Side-chain choices in a minibinder against a phage endonuclease I family protein

How do you cover greasy side chains on a protein surface without stranding the polar groups between them? That is the problem posed by this site on a phage endonuclease I family protein from Hyphomicrobiales, where leucines, alanines and aromatics share helices with glutamine and basic residues, beside a largely polar loop. Nothing here is measured experimentally: the structures and binding effects are all computational predictions.

The target sequence: MRNKFEQKVAKQVGQGFSYEAKRLPYTIEHTYLPDWINEQTKEIIEAKGRFTASDRQKMLAVKLAHPDYTITIVFQNPTLPINKGSKTTYASWCDKYGFAWRKA

The starting binder, 67 residues long: QRHYGDTPEEIKAAFQRKVEELKNDPKYRDLAEVSTEFYQEGAKNPKYEARAAYDARAIMDDAVRLQ

This is the structural model for those sequences.
Amino acid sequence: MRNKFEQKVAKQVGQGFSYEAKRLPYTIEHTYLPDWINEQTKEIIEAKGRFTASDRQKMLAVKLAHPDYTITIVFQNPTLPINKGSKTTYASWCDKYGFAWRKA
Amino acid sequence: QRHYGDTPEEIKAAFQRKVEELKNDPKYRDLAEVSTEFYQEGAKNPKYEARAAYDARAIMDDAVRLQ
Repeated sequence: MRNKFEQKVAKQVGQGFSYEAKRLPYTIEHTYLPDWINEQTKEIIEAKGRFTASDRQKMLAVKLAHPDYTITIVFQNPTLPINKGSKTTYASWCDKYGFAWRKA
Repeated sequence: QRHYGDTPEEIKAAFQRKVEELKNDPKYRDLAEVSTEFYQEGAKNPKYEARAAYDARAIMDDAVRLQ
């Protein structure tokens, strides 16, 4: 057991219980809230100072799930590399994966 | 539902299987590539490798389900 509190609880749980015996999968639905949206023109504008690997995976997943929307990413610094030492910038990443972009 | 495995190794294998599936589909090939980059960034710290694989797989599954 991991700690003294769990040892105390173990004395109380009764028979038939097994500690840390099985992983149970569960689902979390992801939703995305655009910074700006125009529902009539189907346009999304997203402002980014940093554009992390998590952000990039999310934005591409959003684009694929909602192909009727056009997504523009407005960067504070579009020439920053996506990772330390990378030749790929935020701007060139967007060009590669089909996102419009602008500098703020 | 997300049934990716009971061990870190099984969770990583589940992620890799999804990457192989999607990388052969022109619609999802780019998502497989970007998801691999996300996993690799998280896996730089071995403590978080299985979590990164889990999270990357979950987003790929959601993107395919919502098409």

Every substitution is in the binder, with positions counted along each chain as shown. Each mutant is built on and compared with the working design, meaning the best so far, which begins as the starting binder.

The first mutant has glutamate in place of Leu31, a helix 2 residue that rests against the target's Leu60, Ala61 and Leu64. In silico, its affinity falls far below the working design's. No credible bound arrangement emerges, probably because a carboxylate on this nonpolar patch would give up water and find no partner in return.

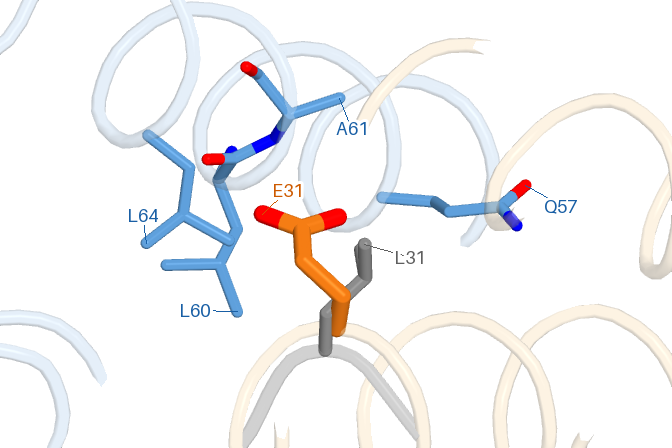
Glutamate in place of Leu31, overlaid on the earlier pose by target Leu60, Ala61 and Leu64, with the old side chain gray, the new one orange and the target blue. Dashes in these pictures mark polar contacts in a single prediction; a bond that most other predictions lack is treated as absent in the text.

Next is arginine in place of Tyr28, a loop residue lying against target Leu64. Judged against the working design, it confers greatly diminished predicted binding. The model cannot place this binder reliably. A flat ring presumably covers the leucine better than a flexible, charged chain can, so tyrosine stays.

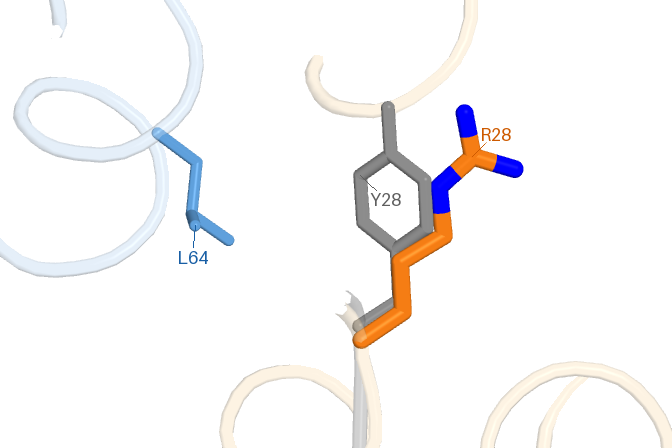
Arginine in place of Tyr28, overlaid on the earlier pose beside target Leu64.

Now take tyrosine in place of Phe38 together with threonine in place of Ile59. Phe38, on helix 2, touches target Ala53, Ser54 and Gln57, and Ile59, on helix 3, also meets Gln57. The pair likely leaves complex formation unaffected. Both new residues keep those partners, though binder Leu31 loses target Leu60. The added hydroxyls seem to buy nothing overall, and neither is kept.

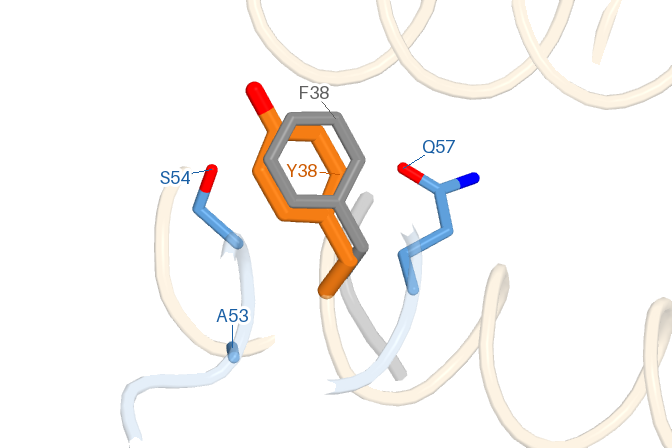
Tyrosine in place of Phe38, with target Ala53, Ser54 and Gln57.

On helix 3, one mutant combines glutamate in place of Tyr48 with asparagine in place of Asp62. Tyr48 has no lasting contact with the target, while Asp62 just brushes its Ile28 and His30. With these substitutions, the target is predicted to be bound better, and both enter the working design. Glu48 makes no regular contact either, but Asn62 settles against target His30 and hydrogen-bonds to it, and binder Leu66 reaches target Ala65. An amide can donate hydrogen bonds where a carboxylate cannot, which may help, but the credit belongs to the pair.

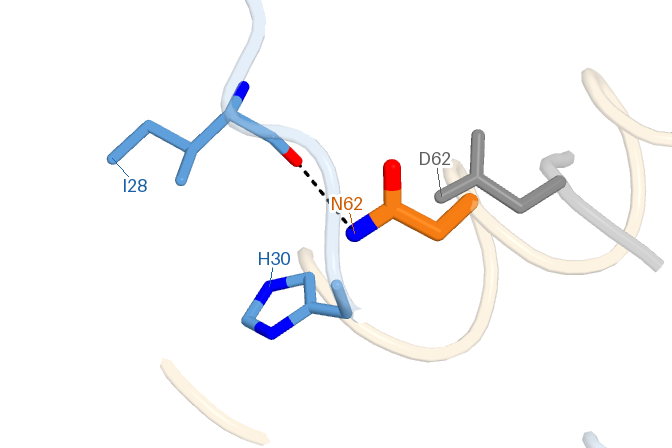
Asparagine in place of Asp62, with target Ile28 and His30.

Back on helix 2, consider serine in place of Val34, which nestles among target Arg56, Gln57, Leu60, Trp93 and Tyr97. The model's output is severely impaired binding, with no trustworthy pose. Serine is smaller and polar, so it would probably leave this hollow underfilled and bury a hydroxyl against hydrocarbon. Valine stays.

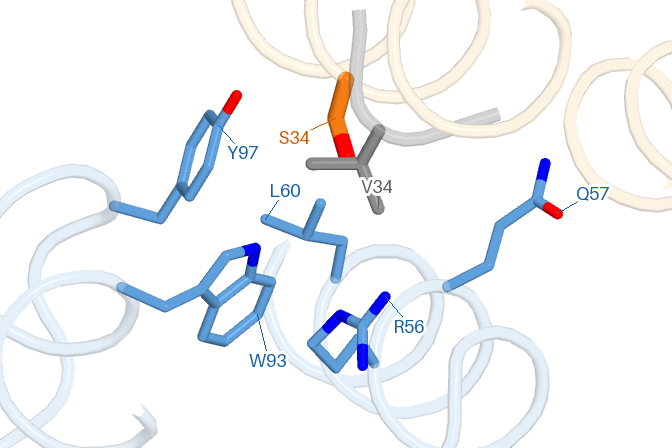
Serine in place of Val34, among target Arg56, Gln57, Leu60, Trp93 and Tyr97.

A turn earlier comes isoleucine in place of Asp30, which leans on target Tyr97. In silico, affinity declines steeply relative to the working design, and no convincing complex forms. The old contact does not explain so large a loss. Possibly a short polar residue suits the start of this helix, but whatever the cause, aspartate remains.

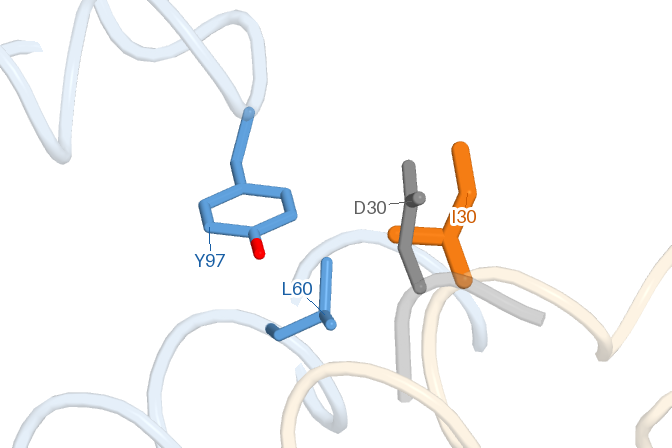
Isoleucine in place of Asp30, near target Leu60 and Tyr97.

Helix 1 gets aspartate in place of Glu10, which only grazes target Arg23. Against the working design, this confers essentially no change in predicted binding. The shorter acid holds no regular contact, and binder Ala63 loses target Ala61. There was apparently little to lose here, and Glu10 is retained.

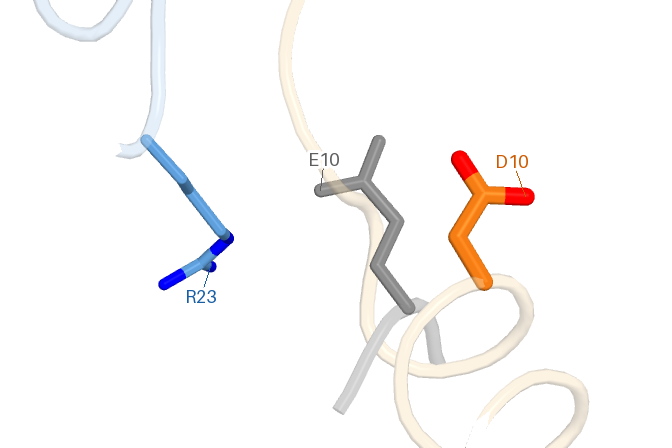
Aspartate in place of Glu10, with target Arg23.

Then there is arginine in place of Ala63, a helix 3 residue facing target Ala61. It likely disfavors complex formation and is dropped. The binder shifts, and the backbone of Arg63 hydrogen-bonds to that of target His30. Binder Glu41 gains a salt bridge to target Arg56 and binder Ile59 meets target His30, but binder Leu66 and Gln67 lose their hold on target Ala65 and Leu64. Arginine seems too bulky for the original fit, and the new contacts do not appear to compensate.

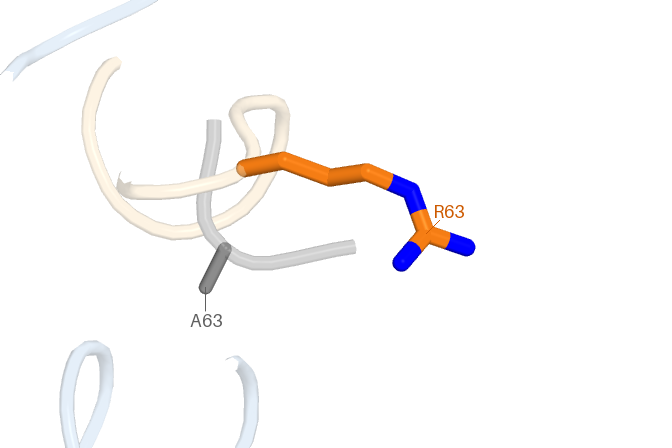
Arginine in place of Ala63, with the old binder overlaid on the new pose and no target residue near enough to draw.

Also on helix 3 is glutamate in place of Asp55, which sits at the fringe of target Gln57. Following this substitution, the target is expected to be bound about as well as before. Glutamate skims Gln57 just as lightly, so the extra methylene seems to reach nothing useful and is not adopted.

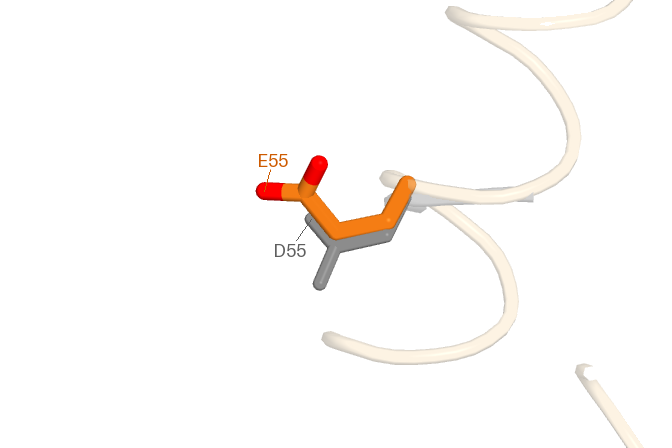
Glutamate in place of Asp55, with no target residue near enough to draw.

The next mutant carries serine in place of Ala58, a helix 3 residue with no persistent target contact. The model gives improved binding, and serine joins the working design. Ser58 hydrogen-bonds to target His30, and binder Ile59 now touches that histidine too. The hydroxyl plausibly supplies a polar partner for the imidazole while adding very little bulk.

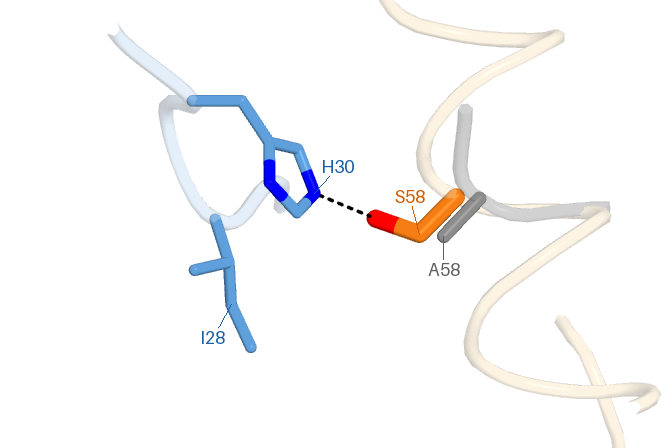
Serine in place of Ala58, with target Ile28 and His30.

Another pairs tryptophan in place of Glu10 with leucine in place of Ala56. Glu10 is still only glancing off target Arg23, while Ala56, on helix 3, hydrogen-bonds through its backbone to target Gln57. Computed affinity drops far below the working design's, with no dependable pose, and both are discarded. Leucine may crowd a close backbone approach, but the tryptophan could also be responsible.

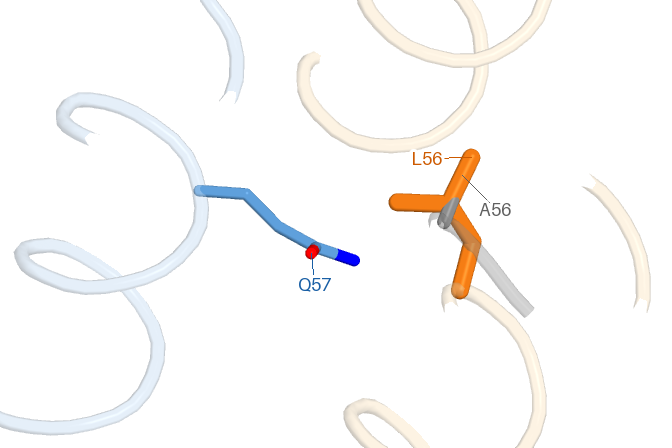
Leucine in place of Ala56, with target Gln57.

Helix 2 now receives serine in place of Phe38, whose ring spans target Ala53, Ser54 and Gln57. Judged against the working design, it confers better predicted binding and is carried forward. Ser38 gives up Ser54, keeps the other partners and hydrogen-bonds to Gln57, while binder Glu41 gains a hydrogen bond to the target's Ala53 backbone. Removing the ring may let the helix sit more comfortably on this fairly polar surface.

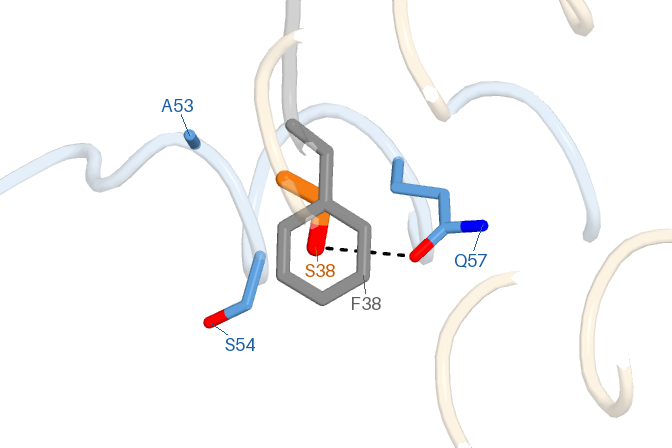
Serine in place of Phe38, with target Ala53, Ser54 and Gln57.

On the same helix, try alanine in place of Val34 with methionine in place of Glu41. Val34 fills the hollow by target Leu60, Trp93 and Tyr97, and Glu41 touches target Ala53 and bonds to its backbone. The pair likely disfavors complex formation strongly and is rejected. Ala34 reaches only target Gln57, and Met41 touches Ala53 without the hydrogen bond. An emptied hollow would fit the earlier Ser34 result, although methionine may share the blame.

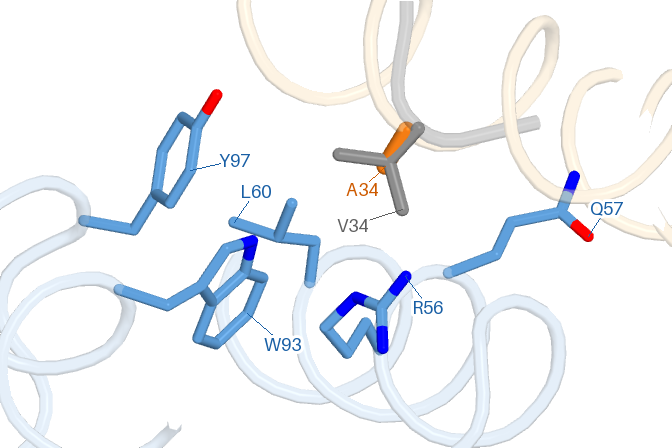
Alanine in place of Val34, among target Arg56, Gln57, Leu60, Trp93 and Tyr97.

Next come glutamate in place of Asp30, the neighbor of target Tyr97, and glycine in place of Ala56, whose backbone bonds to target Gln57. With both, the target is predicted to be bound far worse, so neither stays. Yet both contacts survive. Binder Glu41 loses its bond to the target's Ala53 backbone, while binder Asn62 bonds to the backbone of target His30 and binder Gln67 reaches target Ala65. These shifts hardly account for the drop. Glycine may loosen helix 3, or position 30 may need aspartate's exact length.

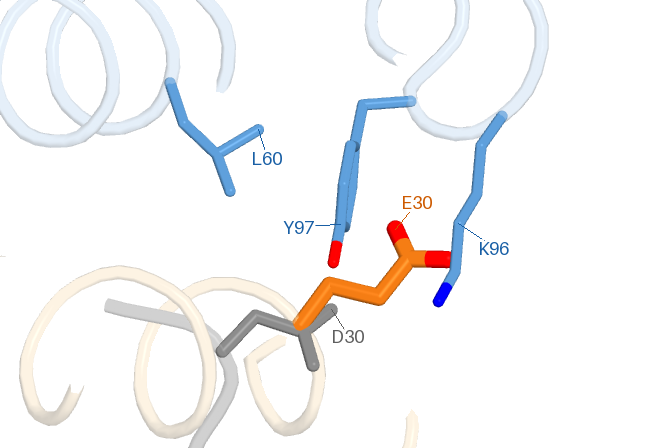
Glutamate in place of Asp30, near target Leu60, Lys96 and Tyr97.

A further mutant has leucine in place of Ser38, which touches target Ala53 and hydrogen-bonds to target Gln57. The modelled result is roughly unaltered binding, so serine stays. Leu38 contacts target Ala53, Ser54 and Gln57 without that bond. Binder Leu31 loses target Leu60, binder Ser35 loses its snug contact with Gln57, and binder Glu41 loses its bond to Ala53. Since leucine matches serine, the earlier gain may owe more to shedding the aromatic ring than to any particular hydrogen bond.

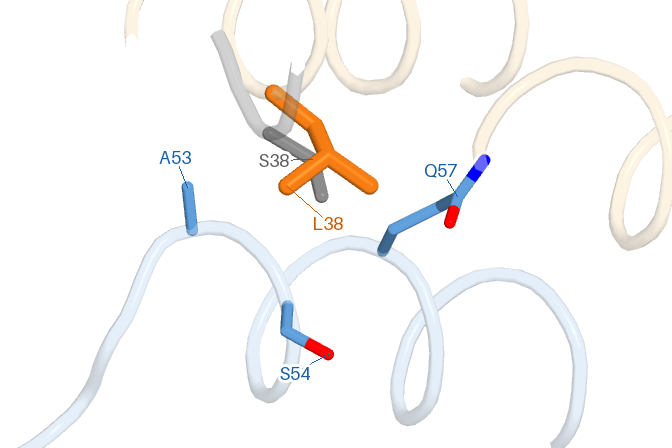
Leucine in place of Ser38, with target Ala53, Ser54 and Gln57.

Now consider lysine in place of Glu41 with tyrosine in place of Asn62. Glu41 bonds to the target's Ala53 backbone, while Asn62 by now bonds to the target's Ile28 backbone and rests on its His30. In silico, affinity is on par with the working design, which stays as it is. Lys41 still touches Ala53 and hydrogen-bonds to target Asn83. Tyr62 spreads across target His30, Ala61, Val62 and Ala65 and bonds to target His66. The new contacts may simply offset the lost backbone bonds.

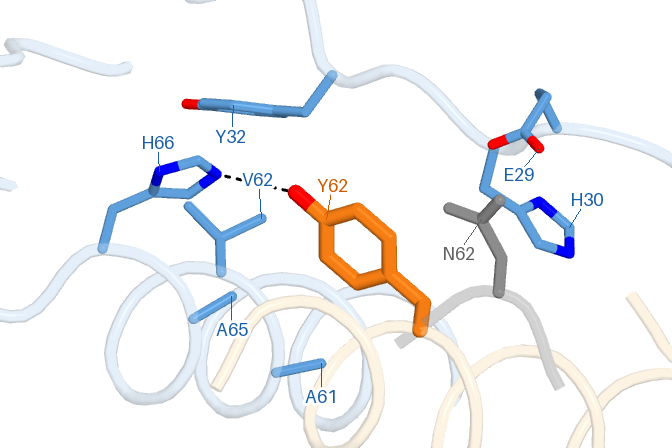
Tyrosine in place of Asn62, with target His30, Ala61, Val62, Ala65 and His66.

At the binder's C-terminus, take histidine in place of Leu66 and serine in place of Gln67. Leu66 touches target Ala65, and Gln67 hydrogen-bonds to the backbone of target Leu64. Relative to the working design, the pair confers improved predicted binding, and both are kept. His66 hydrogen-bonds to target Glu29, while Ser67 makes only faint contact with Leu64 and Ala65. Pairing an imidazole with that acid is a plausible benefit, though neither substitution is tested alone.

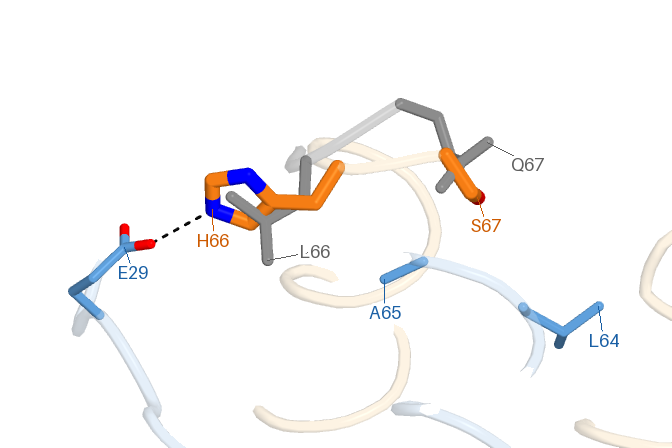
Histidine in place of Leu66 and serine in place of Gln67, with target Glu29, Leu64 and Ala65.

That mutant is the best overall, with a confidently modelled interface and predicted binding far better than the starting binder's. It carries Ser38, Glu48, Ser58, Asn62, His66 and Ser67.

The final sequence: QRHYGDTPEEIKAAFQRKVEELKNDPKYRDLAEVSTESYQEGAKNPKEEARAAYDARSIMDNAVRHS

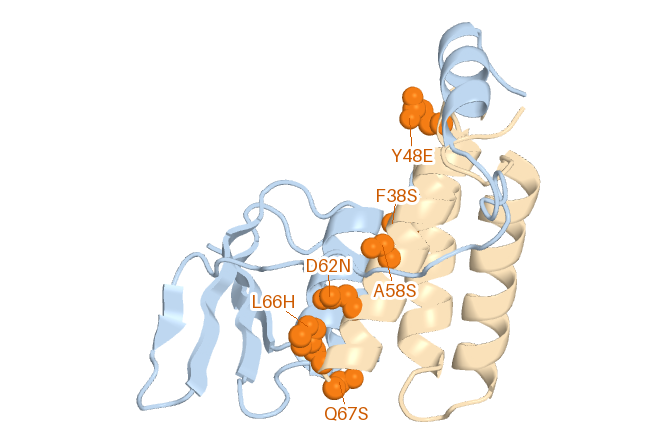
The final complex, with the target pale blue, the binder pale orange and side chains that differ from the start as orange spheres.

So what does this target want? The predictions favor a hydrophobic core, with binder Val34 among target Leu60, Trp93 and Tyr97, and binder Leu31 and Tyr28 covering target Leu64. At its edge, binder Asp30 lies against target Tyr97, and binder Glu33 bonds to that tyrosine and pairs with target Lys96. Target Gln57 is met by binder Ser35, Ser38 and the Ala56 backbone, with serine or leucine preferred to an aromatic at position 38.

Along the target's loop, the predictions favor hydrogen-bonding partners: binder Ser58 and Asn62 around His30 and Ile28, and binder His66 and Arg65 at Glu29. The final model also pairs binder Asp6 and Glu10 with target Arg23. The things to avoid are charge at binder positions 28 and 31, a smaller residue at 34, isoleucine at 30 and a bulky arginine at 63. Ala56 is also best left alone, though its replacements are only tested alongside other substitutions.